The binder covers a stretch of loops on a pentapeptide repeat-containing protein from an unclassified Polyangium. The surface mixes aromatic and other greasy side chains with exposed backbone and several charged groups. The binder, a 93-residue miniprotein, meets it with its third and fourth helices.

Target sequence, possibly a single domain of the protein: MIAEKVDFSGADLSWGAYTDAFMAGARFDGAKLAHADFSRTDFTGASFRDADLSGADFEHCDLRGADFTGAKLAGARFPGAKLDGVIV

Starting binder: LSRRWRERMKERLAERKEEYLREHPEFRLTPAEEAVLDRFFEAVARKPASQSIDIIIEARAQFPADASEEFGRLFKLLARLYQDAIRDARARQ

The two are predicted to dock like this:
Amino acid sequence: MIAEKVDFSGADLSWGAYTDAFMAGARFDGAKLAHADFSRTDFTGASFRDADLSGADFEHCDLRGADFTGAKLAGARFPGAKLDGVIV
Amino acid sequence: LSRRWRERMKERLAERKEEYLREHPEFRLTPAEEAVLDRFFEAVARKPASQSIDIIIEARAQFPADASEEFGRLFKLLARLYQDAIRDARARQ
Repeated sequence: MIAEKVDFSGADLSWGAYTDAFMAGARFDGAKLAHADFSRTDFTGASFRDADLSGADFEHCDLRGADFTGAKLAGARFPGAKLDGVIV
Repeated sequence: LSRRWRERMKERLAERKEEYLREHPEFRLTPAEEAVLDRFFEAVARKPASQSIDIIIEARAQFPADASEEFGRLFKLLARLYQDAIRDARARQ
């Protein structure tokens, strides 16, 4: 389950389950990610600029250094996530 | 994970879908929504489990523009079942 540095900008991945994945450095700028399940996924250094993350689940994700500038986060959940260096 | 495991996984997803429909008697899948699930289940059976994220992404890309919110919830539940099953199977190795 490898998508490191892959560019998903503008993609519609809402309502999917993308768990236990390696997505370090991946780009989701402007992506529709509402209600997606990302549990236990490595997003170190990933970009979510202007993404719609409404209701997304980041349980136990590694989000260190991830960029959420402009992201919609209403209802998003982060239990147990690593958040050091996150940009908001 | 073997072809046999993948074929059983397809059956599990179909069973869970039918269970969900019984639990939600007012919900009806449109023909387009049904086709998305049929193609998703076939991909699960045919493609290696290592491609599970790509399989889910492709299925999501095939949603009709008018897919219902409840279809989204059903798809997420099925995709989660698939990912959880892979995680559980790998933990036994």

All structures and outcomes here are computer predictions, with nothing measured. Each variant is compared with the current lead, initially the starting binder.

## Positions 60 and 79

Problem: Binder Arg60 forms a salt bridge with target Asp12, touches Leu13 and hydrogen-bonds to Ser14, while binder Ala79 rests on target Ala17. What happens with Arg60 to Leu and Ala79 to Val?

Solution: Predicted binding is much weaker, with no reliable placement on the target. Leucine cannot make arginine's polar bonds, and valine may crowd Ala17. Either could be responsible.

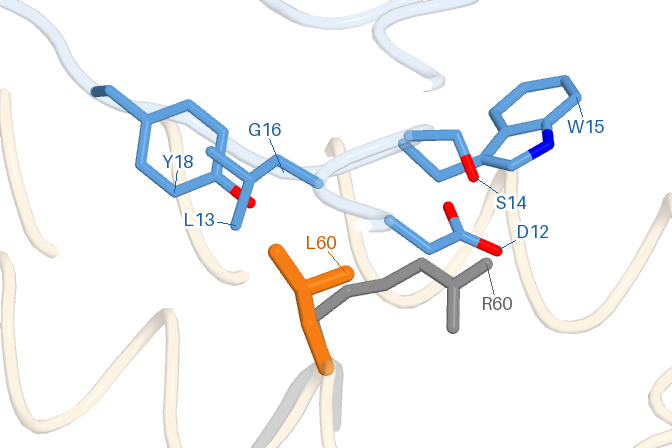
Arg60 to Leu on the earlier pose near target Asp12, Leu13 and Ser14, with the old side chain gray, the new one orange and target residues blue. Each close-up shows one of several predicted models, with close polar atoms joined by dashes; the text goes by what most predictions agree on, which may be fewer bonds.

## Positions 52 and 80

Problem: Binder Ser52 has no steady contact, and Arg80 pairs with target Asp37. How do Ser52 to Val and Arg80 to His fare?

Solution: This is a far poorer predicted binder, and its position is uncertain. Histidine is shorter and mostly neutral, so it probably gives up the salt bridge, though valine may also contribute.

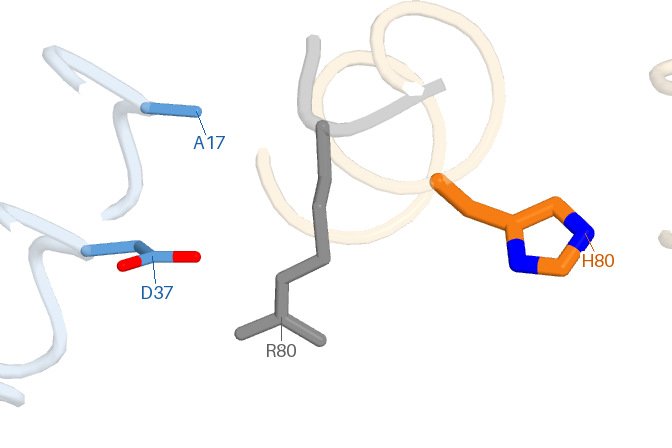
Arg80 to His, overlaid on the earlier pose beside target Ala17 and Asp37.

## Positions 53 and 75

Problem: Binder Ile53 lies against target Met1, Tyr18 and Ala21, and Phe75 against Gly16. What do Ile53 to Val and Phe75 to Tyr do?

Solution: Predicted binding falls sharply, and no dependable complex emerges. Tyrosine's hydroxyl may fit badly near Gly16, but the two mutations cannot be separated here.

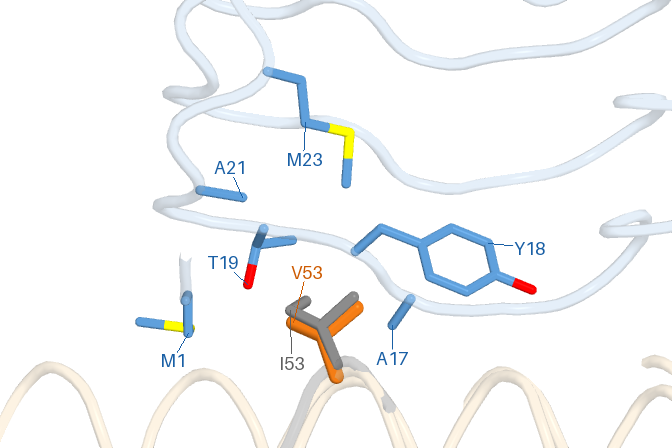
Ile53 to Val on the earlier pose, near target Met1, Tyr18 and Ala21.

## Positions 72 and 87

Problem: Binder Gly72 grazes target Trp15. Arg87 bridges to target Asp20 while lying against the like-charged Arg40. What follows from Gly72 to Thr and Arg87 to Ile?

Solution: The variant is a much poorer predicted binder, with no settled pose. Isoleucine removes a possible repulsion but also the salt bridge, and threonine may crowd Trp15.

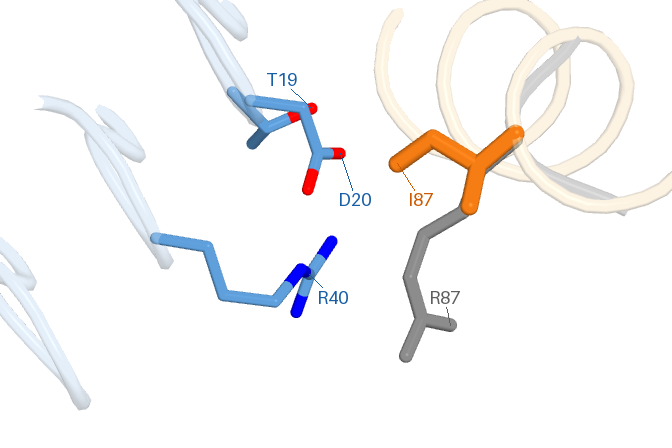
Arg87 to Ile on the earlier pose, with target Thr19, Asp20 and Arg40.

## Positions 57, 79 and 87

Problem: Binder Ile57 nestles among target Phe8, Leu13 and Tyr18. Ala79 touches target Ala17, and Arg87 pairs with Asp20. How about Ile57 to Asp, Ala79 to Leu and Arg87 to Ser?

Solution: Predicted binding is far weaker, and the docking is unresolved. Burying a charge in a greasy patch is probably costly, although extra bulk at 79 and the missing arginine are also suspects.

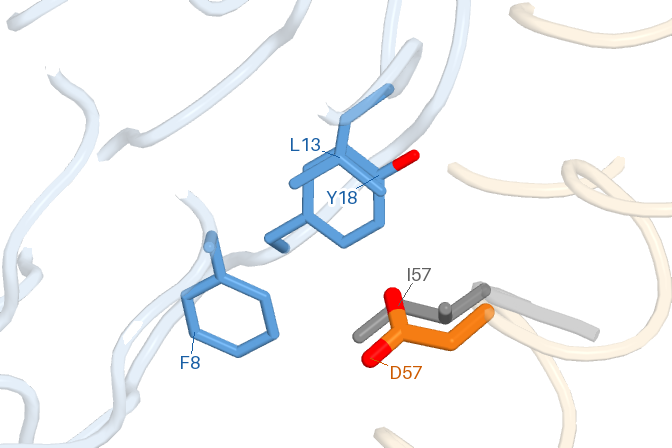
Ile57 to Asp on the earlier pose, among target Phe8, Leu13 and Tyr18.

## Position 83

Problem: Binder Gln83 touches target Ala17 and hydrogen-bonds to the backbone of Thr19. What does Gln83 to Leu do alone?

Solution: It makes a much poorer predicted binder that cannot be placed reliably. Leucine is similar in size but has no amide, suggesting that the hydrogen bond matters.

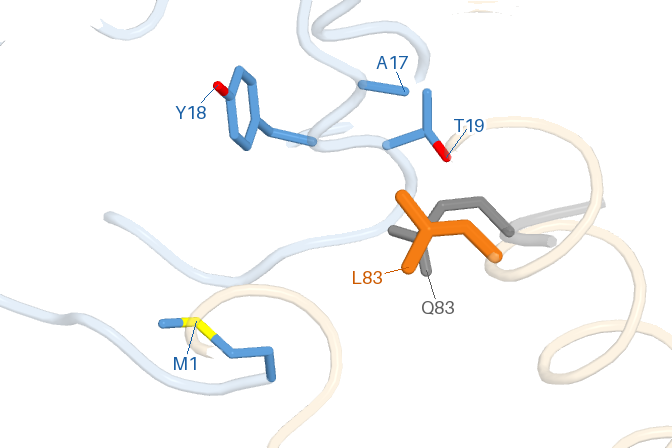
Gln83 to Leu beside target Ala17, Tyr18 and Thr19.

## Positions 76, 84 and 90

Problem: Binder Lys76 touches target Trp15 and His35, hydrogen-bonding to the latter's backbone. Asp84 pairs with target Arg40, and Arg90 has no steady partner. What comes of Lys76 to Leu, Asp84 to Glu and Arg90 to Trp?

Solution: Predicted binding is stronger, and all three mutations enter the current lead. Leu76 keeps only the Trp15 contact, while Glu84 and Trp90 make no steady contact. Binder Arg80 gains a salt bridge to target Asp57, and Gln83 switches its backbone bond from Thr19 to Ala17. Leucine plausibly suits the tryptophan ring, but credit is shared for now.

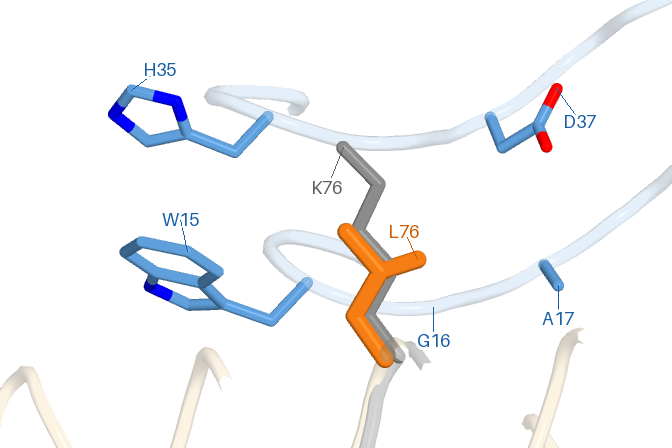
Lys76 to Leu near target Trp15 and His35.

## Positions 52, 69 and 80

Problem: Binder Ser52 now brushes target Met1, Glu69 leans on Trp15, and Arg80 bridges to Asp37 and Asp57. What about Ser52 to Ala, Glu69 to Asp and Arg80 to Leu?

Solution: The result is a far poorer predicted binder with an uncertain pose. Leucine cannot pair with either aspartate, a likely cost, though Arg80 again changes in company.

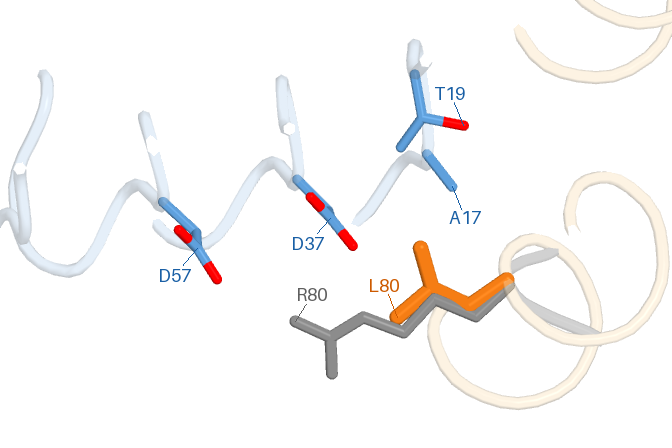
Arg80 to Leu on the earlier pose, near target Asp37 and Asp57.

## Positions 83, 86 and 87

Problem: Binder Gln83 hydrogen-bonds to target Ala17 and Thr19, Ile86 has no steady contact, and Arg87 pairs with Asp20. How do Gln83 to His, Ile86 to Met and Arg87 to Met perform?

Solution: Predicted binding weakens greatly, leaving no trustworthy pose. Histidine may miss glutamine's bonding geometry, and methionine cannot form a salt bridge.

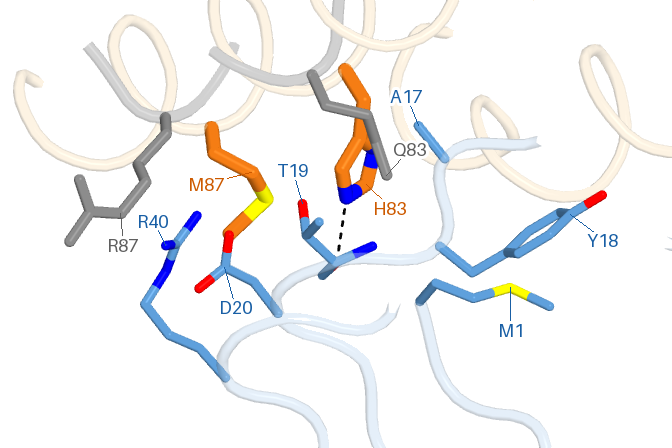
Gln83 to His and Arg87 to Met, with target Ala17, Thr19, Asp20 and Arg40.

## Position 76

Problem: Binder Leu76 rests against target Trp15. What if Leu76 to Lys restores the original residue, with Glu84 and Trp90 retained?

Solution: This is a much poorer predicted binder, without a clear docking position. Leucine therefore matters in this background, probably through nonpolar contact with the ring. The starting binder does dock with lysine, so context seems to count.

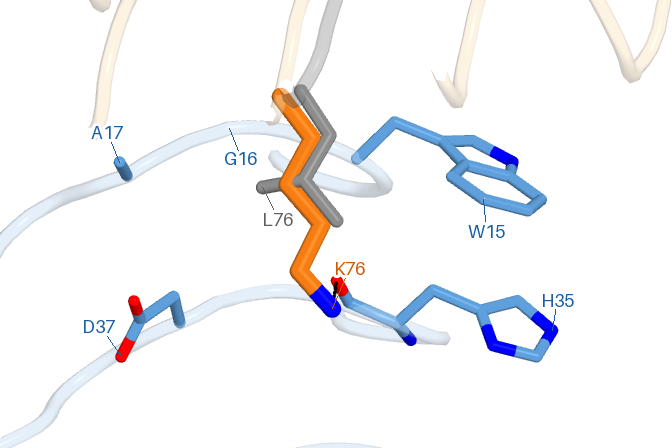
Leu76 to Lys near target Trp15, Gly16 and His35.

## Positions 53 and 79

Problem: Binder Ile53 contacts target Met1, Tyr18 and Met23, and Ala79 contacts Ala17. What do Ile53 to Val and Ala79 to Ser bring?

Solution: The variant is a better predicted binder and becomes the current lead. Val53 keeps Met1 and Tyr18, while Ser79 adds a hydrogen bond to the Ala17 backbone. Binder Asp54 now reaches Met1, and Ile56 and Arg80 touch Ala17. Gln83 loses its bond to Ala17, and Arg80 its bridge to Asp57.

Serine may supply a bond with little extra bulk, though neither mutation is tested alone. Valine's acceptance here casts suspicion on Tyr75 in the earlier pairing.

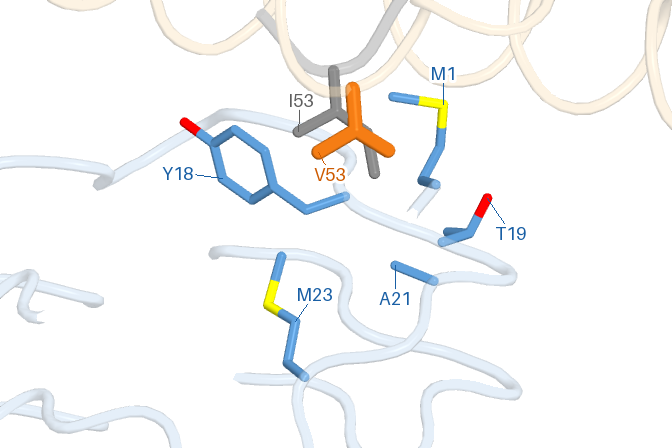
Ile53 to Val beside target Met1, Tyr18 and Met23.

## Position 76 alongside Val53 and Ser79

Problem: Binder Leu76 now touches target Trp15, Gly16 and Ala17, with a backbone-to-backbone hydrogen bond to Trp15. How does Leu76 to Lys behave here?

Solution: Predicted binding is far weaker. The binder adopts a different pose, with Lys76 bonding to the backbone of target Ser14. A charged tip seems ill suited to the snug site that leucine occupies.

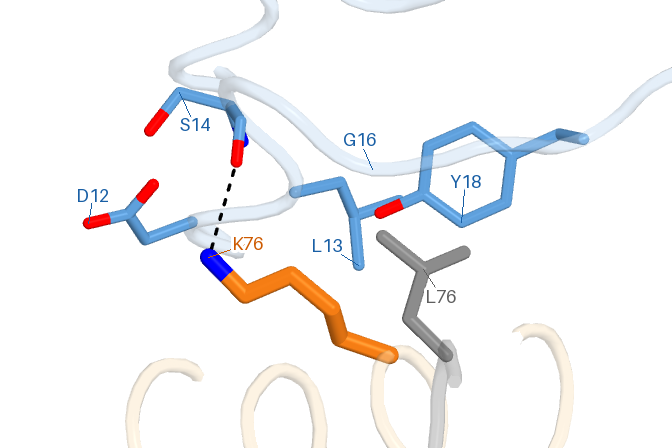
Leu76 to Lys, with the old binder laid onto the new pose near target Leu13, Ser14 and Gly16.

## Positions 51, 53 and 76

Problem: Binder Gln51, in a loop, has no steady contact. Val53 touches target Met1 and Tyr18, and Leu76 covers Trp15 through Ala17. What happens with Gln51 to Glu, Val53 to Ala and Leu76 to Tyr?

Solution: They yield a much poorer predicted binder and no credible pose. Alanine may leave a gap, and tyrosine may be too large.

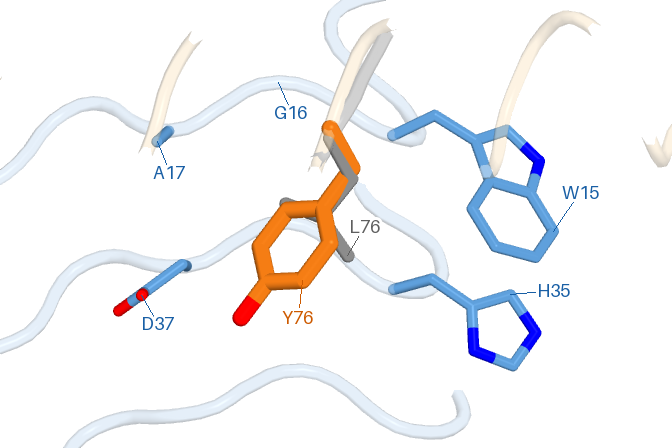
Leu76 to Tyr on the earlier pose, beside target Trp15, Gly16 and Ala17.

## Positions 17, 67 and 71

Problem: Binder Lys17 in helix 1, Ala67 in a loop and Phe71 in helix 4 all lack steady target contacts. What do Lys17 to Leu, Ala67 to Pro and Phe71 to Gln change?

Solution: Predicted binding is much weaker. Pro67 skims target Trp15, binder Phe75 also meets it, and Gln83 reaches Met1. Meanwhile Val53 loses target Tyr18, Asp54 loses Met1, and Ile56 loses Ala17. The effect looks indirect, perhaps because Phe71 supports the binder's fold.

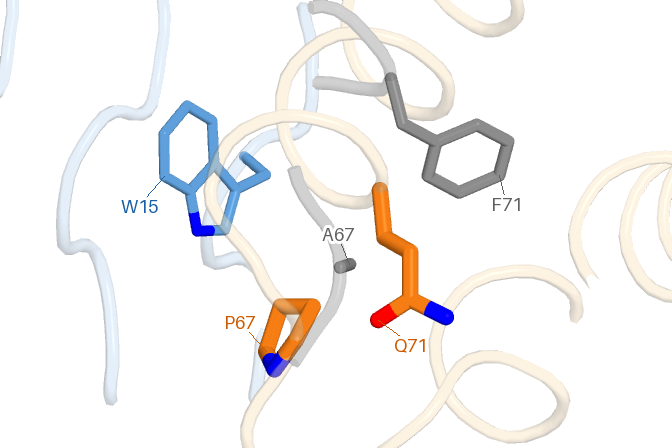
Ala67 to Pro and Phe71 to Gln near target Trp15, with the old binder laid onto the new pose.

## Positions 50, 69 and 76

Problem: Binder Ser50 lightly touches target Met1, while Glu69 and Leu76 both contact Trp15. How do Ser50 to Lys, Glu69 to Arg and Leu76 to Glu fare?

Solution: This is a far poorer predicted binder, and its placement is unclear. Another charge at 76 is a plausible cause, though the other mutations may share the blame.

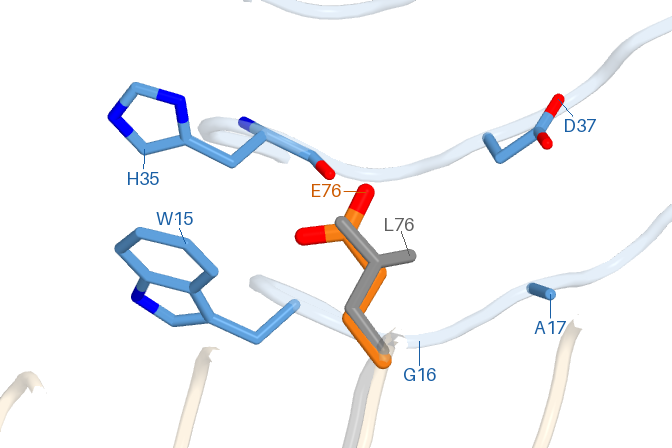
Leu76 to Glu on the earlier pose, near target Trp15 and Asp37.

## Position 67

Problem: Binder Ala67 sits in the loop before helix 4, without a steady target contact. What does Ala67 to Pro do by itself?

Solution: Predicted binding is stronger, and the variant becomes the current lead. Pro67 makes no steady contact and Leu76 loses target Gly16, so contacts do not explain the gain. Proline may stiffen the loop. The earlier loss with Pro67 probably involves Leu17, Gln71 or both.

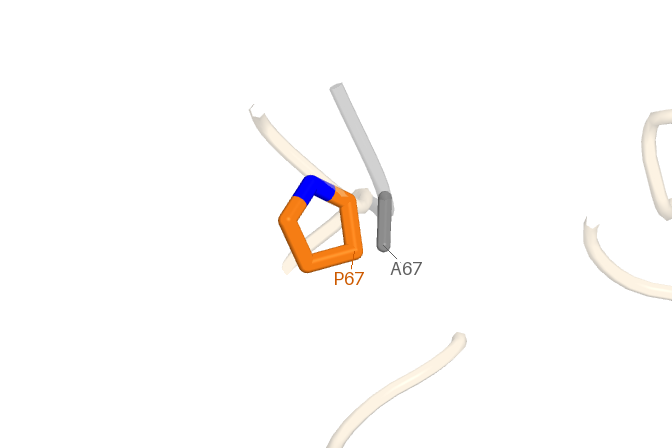
Ala67 to Pro, with no target residue close enough to draw.

## What this target wants

The best design is this last variant, a far better predicted binder than the start, with a confidently modelled interface. It carries Ile53 to Val, Ala67 to Pro, Lys76 to Leu, Ala79 to Ser, Asp84 to Glu and Arg90 to Trp.

Final binder: LSRRWRERMKERLAERKEEYLREHPEFRLTPAEEAVLDRFFEAVARKPASQSVDIIIEARAQFPADPSEEFGRLFLLLSRLYQEAIRDAWARQ

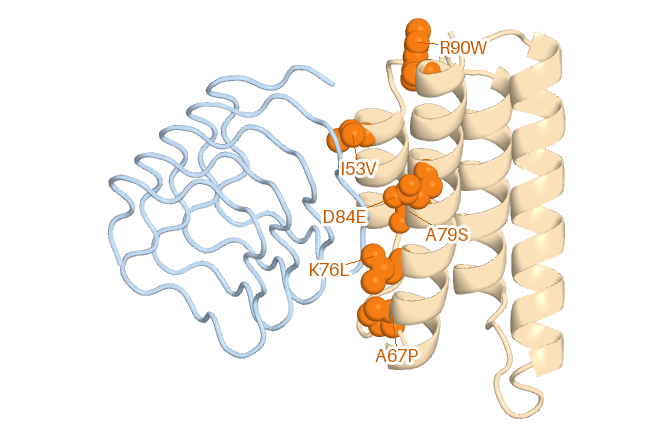
The final complex, with the target pale blue, the binder pale orange and mutated side chains as orange spheres.

On helix 3, the predictions favor nonpolar side chains at binder positions 53, 56 and 57, covering target Met1, Phe8, Leu13 and Tyr18, with Arg60 bonding to Asp12 and Ser14. On helix 4, they favor Leu76 against target Trp15, Phe75 against Gly16, a small hydrogen-bonding Ser79 at Ala17, and Gln83 at Thr19. Binder Arg80 and Arg87 complement target Asp37 and Asp20, and proline suits the loop at 67.

The predictions argue most directly against leucine at 83 and against returning lysine to 76. Combined mutations also caution against a charge at 57, bulk at 79, a polar residue at 71, and losing the arginines at 60, 80 or 87.